The starting design is a 68-residue helical minibinder, and its target is a phage head closure protein from Hyphomicrobiaceae.

Target: MSSVKRPPPIGAMRDRFVLEAPTRTADGSGGVYETWIAIAEVWGALIASSGSERFVNGRIEGRITHEVWIRTRADVAPSTRLRLGTRLLHIRAVLIGDQVRHRMRLLCEERDL

Starting design: SEAMLKRVEEIVEEYIEDVINHPEVDDPEEAADRLASSDQEEDRLAAKLIFENMDEIKRRVAAKKAAQ

Modelled complex:
Amino acid sequence: MSSVKRPPPIGAMRDRFVLEAPTRTADGSGGVYETWIAIAEVWGALIASSGSERFVNGRIEGRITHEVWIRTRADVAPSTRLRLGTRLLHIRAVLIGDQVRHRMRLLCEERDL
Amino acid sequence: SEAMLKRVEEIVEEYIEDVINHPEVDDPEEAADRLASSDQEEDRLAAKLIFENMDEIKRRVAAKKAAQ
């Protein structure tokens, strides 16, 4: 089976994600801690993964729990994450397929807290 | 710019194809509203053109459903 997935239609991208980027902040004691700031809000489609898909190109070794499809943009990278309400989706891979001109596919690992 | 206009036209064409071929998934106006709320100018311009032609788009969607 091909690993390339068909993008959802534009009407299926109904979840409002907050795209966040990390920053480092001094803690006052000589150390630092990481905080996350919102850089954009984007519409997307959240699709649960079957748990069998892994990308081994580029050494992805975590478990992928979800895929998120968004419209193509340049500021999304594995250093950023998506927030949907209280849910945190860490981006493990950013994929742009040849047949998707204005879509990109984000492979994500959801972290529980 | 000419490149921006071409990208905007491509977005509109993709939108139309999606709403015609998947009428059960979303209302055309709701999909256009979400596009209009984008932080990307090309998306907002595409949404403006979509709304300016919404009656025709809805007629095409209805015609496609009637042909099925």

The binder's first helix lies along the target's P9, I10, H102 and R103. The loop that follows covers target residues P9 to R14, the second helix reaches the target's W43, and the binder's D39 and D43 pair with the target's R73 and R71, respectively. Every structure and binding effect here, however plausible, is a computed prediction and not a measurement. Each mutant is made from the running best and compared with it.

## Mutant 1: R34→H

The binder's R34, in helix 2, hydrogen-bonds to the backbone of the target's G11 and M13 and lies against its R14 and W43. R34→H is predicted to be strongly unfavorable for binding. The mutant cannot be placed reliably on the target, perhaps because histidine is too short to span this patch. The starting design stays.

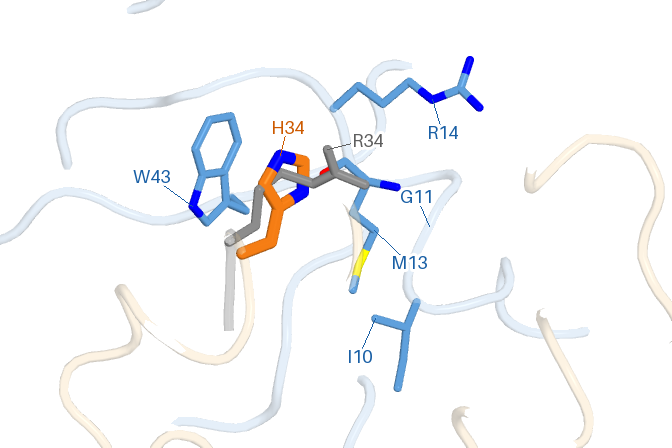
R34→H beside target I10, G11, M13, R14 and W43, with the old side chain gray, the new one orange and target residues blue. Throughout, dashed lines are the polar contacts of just the one model drawn; the text follows the consensus of the predictions, so the two can differ.

## Mutant 2: D18→M

In helix 1, the binder's D18 touches the target's P9 and I10, hydrogen-bonds to the I10 backbone and forms a salt bridge with target R103. The predicted consequence of D18→M is a large loss, and it is dropped. No dependable bound arrangement emerges, probably because methionine cannot replace the carboxylate's polar interactions.

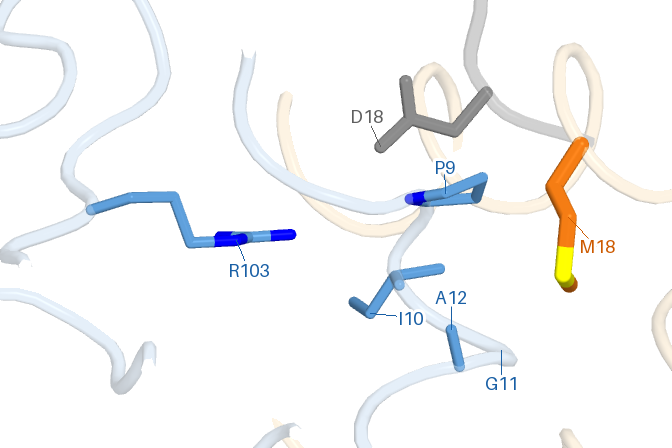
D18→M with target P9, I10, G11, A12 and R103.

## Mutant 3: E10→R

The binder's E10, in helix 1, only grazes the target's R101 and H102. E10→R seems to leave predicted affinity intact, and is not kept. The arginine meets target H102 and hydrogen-bonds to the target's V100 backbone, while the binder's E17 and D18 pair with target R101. Extra contacts at this edge apparently add little.

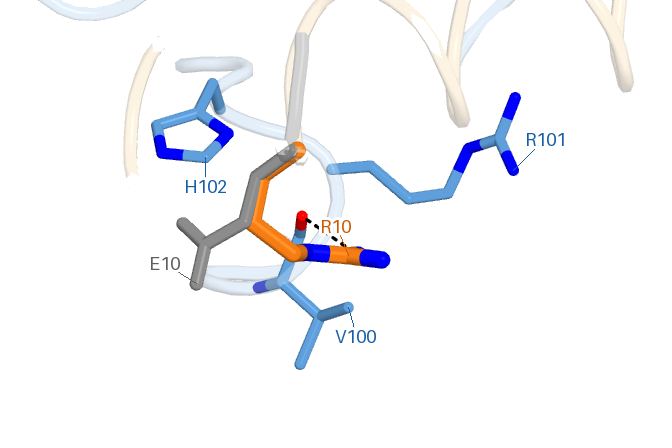
E10→R with target V100, R101 and H102.

## Mutant 4: D18→Y

D18→Y replaces the binder aspartate that links the target's I10 backbone and R103. Per the model, binding moves sharply downward, so D18 stays. The binder shifts: tyrosine lies over target P9, G11 and A12 and hydrogen-bonds to target R14, while helix 1 loses contacts with target H102. As with methionine, bulk seems a poor substitute for a small acid.

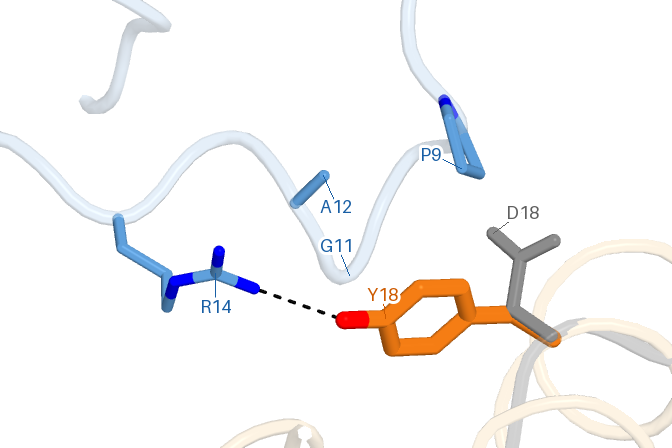
D18→Y with target P9, G11, A12 and R14, the old binder superimposed on the new pose.

## Mutant 5: A31→S

The binder's A31, in helix 2, just brushes the target's G11. Under A31→S, predicted affinity moves upward, and this mutant becomes the running best. Serine makes only light contact with target I10 and G11, and the binder's E10 settles against target H102. A subtle change in seating may be responsible, but the contacts give no clear explanation.

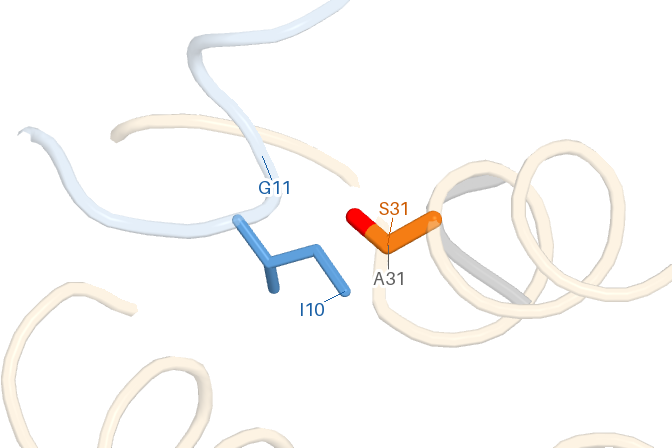
A31→S with target I10 and G11.

## Mutant 6: D43→P

The binder's D43, in helix 3, rests against the target's R71 in a salt bridge. With D43→P, the binder is expected to grip the target far worse, and the edit is discarded. The model finds no convincing complex. Proline removes the charge and lacks a backbone NH, so both a lost ion pair and a disturbed helix could contribute.

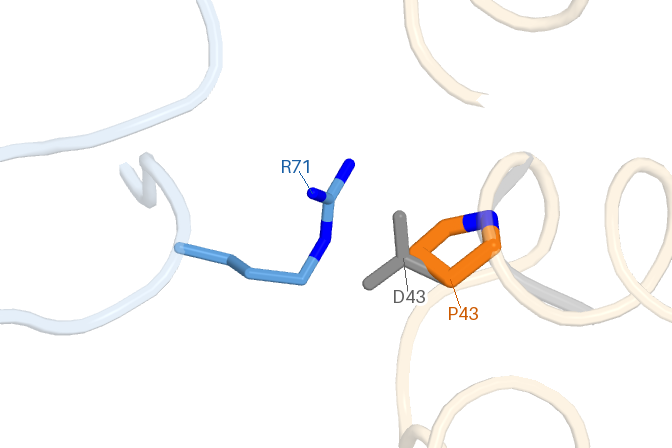
D43→P with target R71, the mutant superimposed on the earlier design's pose.

## Mutant 7: E10→V

In the running best, the binder's E10 leans on the target's H102. E10→V is predicted to be neutral for binding, and is not adopted. Valine makes no lasting target contact, and the binder's I11 also leaves H102. Together with the arginine result, this suggests that position 10 bears little load.

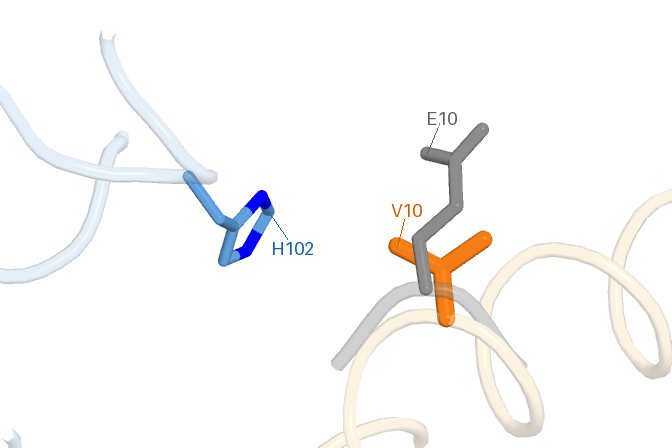
E10→V with target H102.

## Mutant 8: Y15→G

The binder's Y15, in helix 1, sits against the target's I10. For Y15→G, the computed result is a large loss in complex formation, so tyrosine stays. Glycine hardly reaches I10, and the binder's D18 loses its hold there too, despite a new salt bridge between binder E30 and target R14. Removing the ring probably uncovers a hydrophobic patch, and glycine may also loosen the helix.

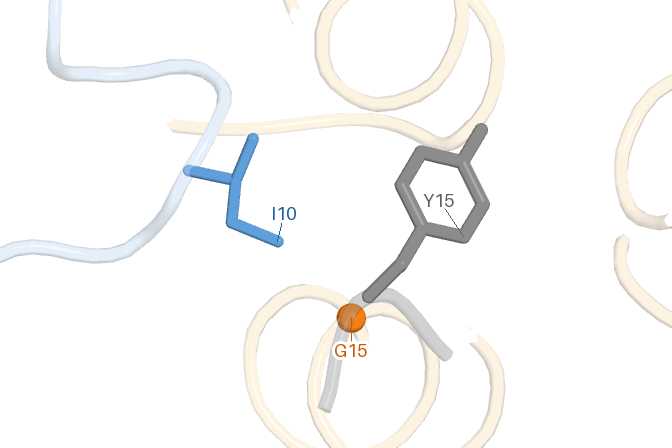
Y15→G with target I10.

## Mutant 9: I11→E

The binder's I11, in helix 1, contacts the target's R71 and H102. I11→E appears to leave modelled affinity unchanged, and is not carried forward. The binder repositions, with the glutamate touching target I10 and R101 and forming salt bridges to target R71 and R103. Contacts with target H102 and P9 are lost, which may cancel the benefit.

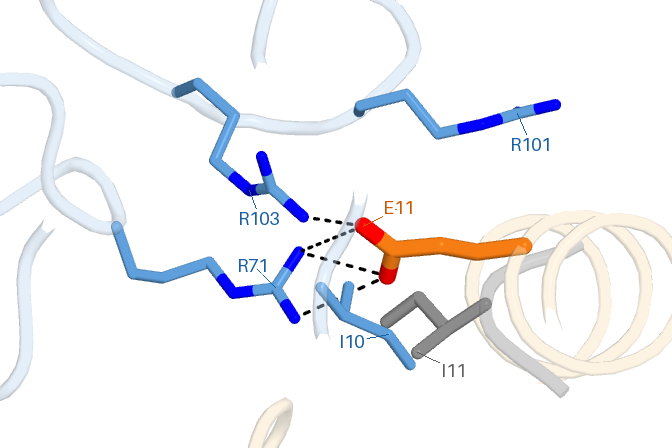
I11→E with target I10, R71, R101 and R103, the old binder superimposed on the new pose.

## Mutant 10: E17→G

The binder's E17, in helix 1, has no persistent partner on the target. After E17→G, modelled binding moves neither up nor down, and the running best stands. Glycine makes no contact either, though the binder's E14 no longer rests on target H102. This side chain appears dispensable here.

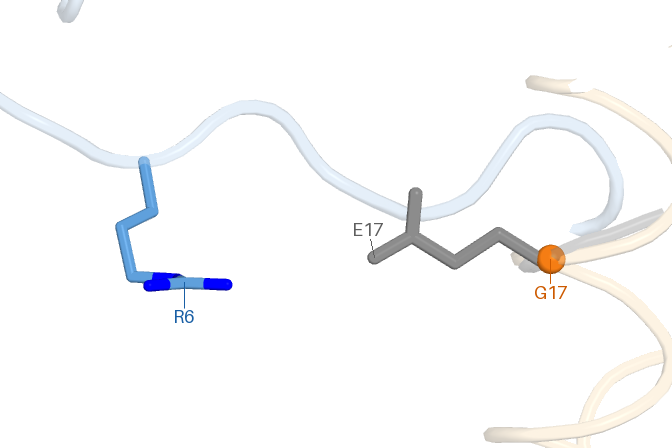
E17→G with target R6.

## Mutant 11: D43→E

D43→E lengthens the binder acid that pairs with the target's R71. Predicted affinity does not move, and aspartate is retained. Glutamate keeps both the close contact and the salt bridge, likely because the flexible arginine can accommodate either length.

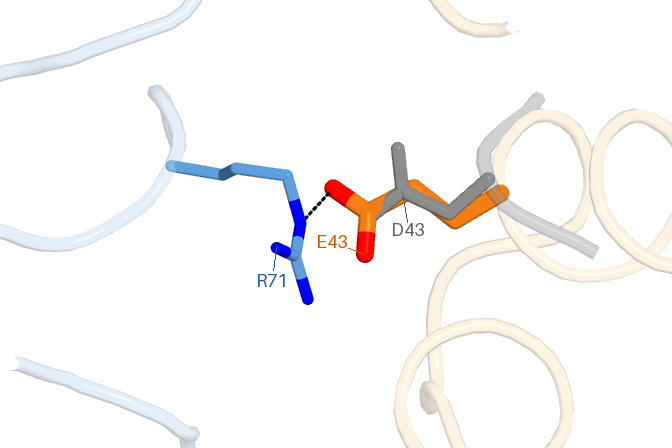
D43→E with target R71.

## Mutant 12: R7→L

The binder's R7, early in helix 1, only skims the target's H102. With R7→L, the binder is predicted to grip the target better, and the edit joins A31→S in the running best. Leucine lies against H102 as the binder's I11 withdraws from it, and binder E17 pairs with target R101. Leucine plausibly suits the histidine ring, and it removes a positive charge near an arginine-rich surface.

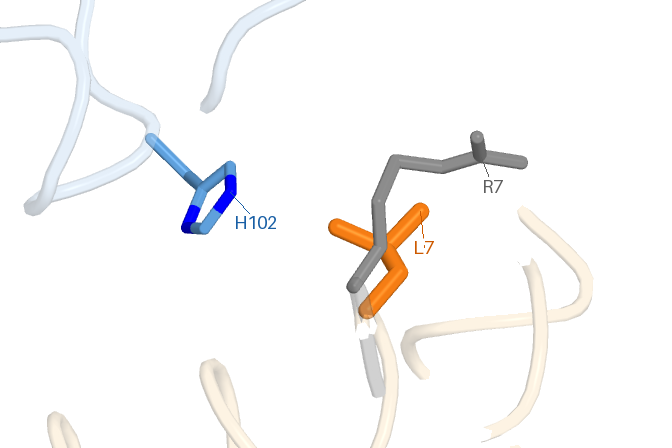
R7→L with target H102.

## Mutant 13: R34→H

In the new running best, the binder's R34 bonds to the target's M13 backbone and lies along its R14 and W43. R34→H is again computed to be very unfavorable, and is dropped. Histidine keeps the M13 bond and touches W43, but the R14 contact and the backbone bond to W43 vanish. The binder's V25 also leaves target G11 and A12. Arginine's reach seems to outweigh any repulsion from target R14.

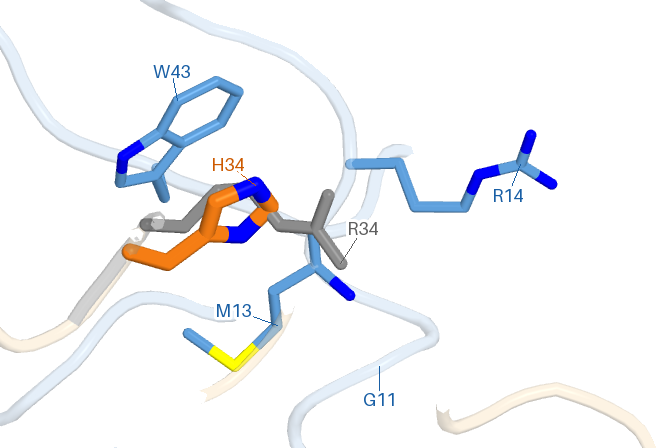
R34→H with target G11, M13, R14 and W43.

## Mutant 14: Y15→G

The binder's Y15 still covers the target's I10. The modelled consequence of Y15→G is a loss, less severe than before, and tyrosine is kept. Glycine scarcely touches I10, while the other contacts hold. This supports the inference that the tyrosine matters in its own right.

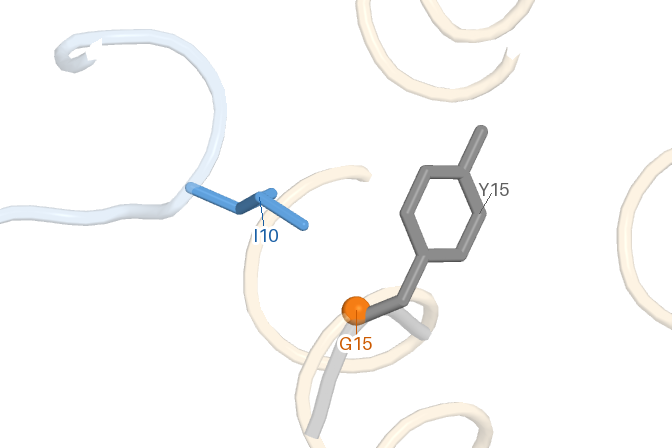
Y15→G with target I10.

## Mutant 15: L35→K

The binder's L35, in helix 2, nestles against the target's I10 and R71. L35→K seems to diminish predicted affinity greatly, so leucine remains. Lysine keeps the I10 contact but loses R71, and a new hydrogen bond from binder Q40 to the target's T72 backbone does not compensate. A positive charge is probably unwelcome between a hydrophobic side chain and an arginine.

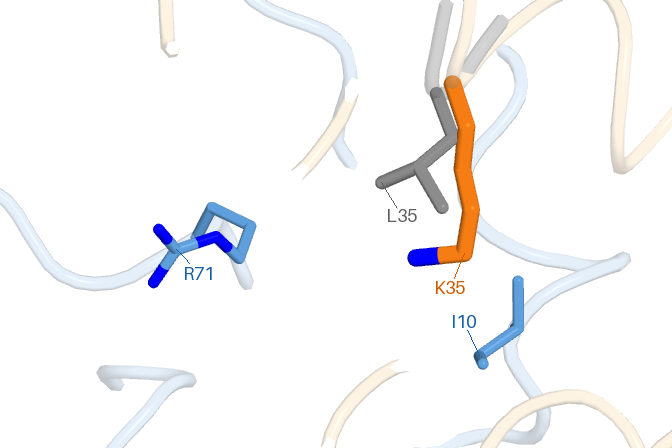
L35→K with target I10 and R71.

## Mutant 16: Q40→E

The binder's Q40, in the loop before helix 3, lightly touches the target's R73. Per the model, binding after Q40→E moves far downward, and the edit is not kept. Glutamate only grazes target T72 and R73, forming no salt bridge, and binder E14 loses its hydrogen bond to target H102. These changes hardly explain so large a drop, though crowding another acid among the binder's D39, E41, E42 and D43 may contribute.

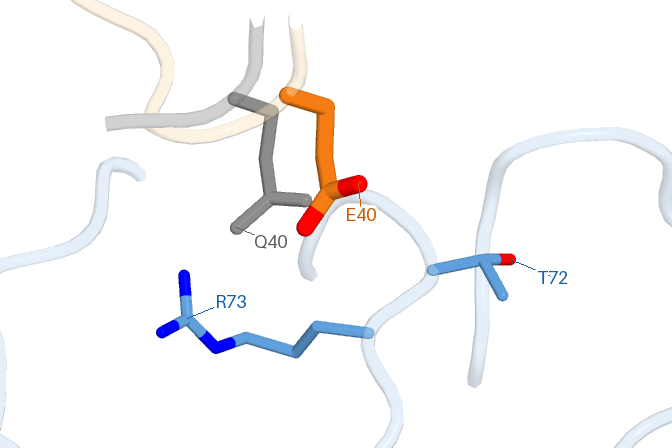
Q40→E with target T72 and R73.

## Mutant 17: I11→T

The binder's I11 now makes only glancing contact with the target's R71 and H102. Under I11→T, computed affinity holds level, and isoleucine stays. Threonine hydrogen-bonds to target R71, and the binder's E14 trades target H102 for a salt bridge with R71. As with glutamate at this position, gains and losses appear to balance.

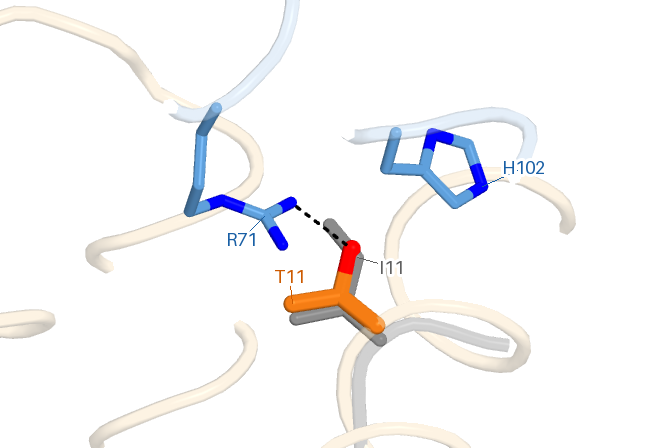
I11→T with target R71 and H102.

## Mutant 18: D39→T

The binder's D39, in the loop after helix 2, forms a salt bridge with the target's R73. With D39→T, the binder is expected to grip the target worse, so aspartate is retained. Threonine offers R73 only a hydrogen bond, and the binder also loses polar links to target W43, R101 and H102. A neutral hydroxyl probably anchors this loop less well than a charge.

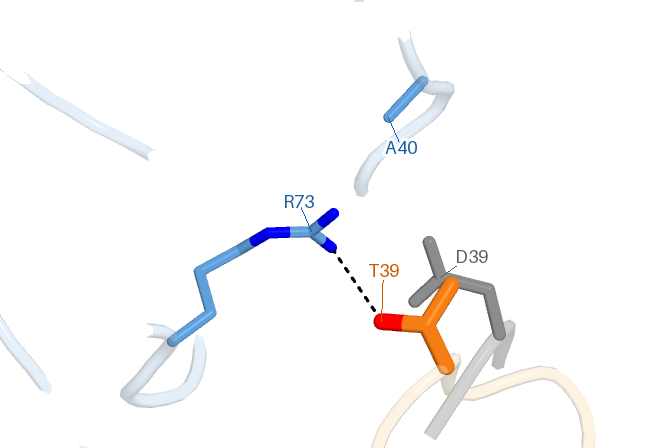
D39→T with target A40 and R73.

## The resulting design

The overall best is mutant 12, which carries R7→L/A31→S. It is predicted to bind better than the starting design, and its interface is modelled with confidence.

Final design: SEAMLKLVEEIVEEYIEDVINHPEVDDPEESADRLASSDQEEDRLAAKLIFENMDEIKRRVAAKKAAQ

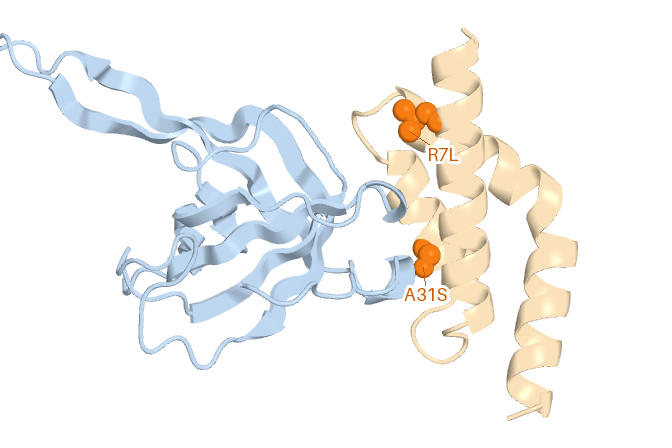
The whole final complex, with the target pale blue, the binder pale orange and the side chains that differ from the start as orange spheres.

## What this target wants

The predictions favor a binder that covers the target's P9 to R14 stretch and meets its arginines with well-placed acids. At binder position 18 they favor aspartate, which engages the target's I10 backbone and R103. They also favor aspartate at 39 for target R73, and either acid at 43 for target R71.

Around the target's I10, the preferred binder side chains are large and uncharged: tyrosine at 15 and leucine at 35. Arginine at 34 supplies the reach to span target M13, R14 and W43. Leucine at 7 suits target H102, and serine is preferred to alanine at 31 for reasons that remain unclear. Binder positions 10, 11 and 17 tolerate the substitutions tried, and new salt bridges arising from them bring no predicted gain.

The changes to avoid, by these predictions, are methionine or tyrosine at 18, glycine at 15, histidine at 34, lysine at 35, threonine at 39 and proline at 43. Glutamate at 40 is disfavored too, so a nearby target arginine is not enough to justify adding an acid.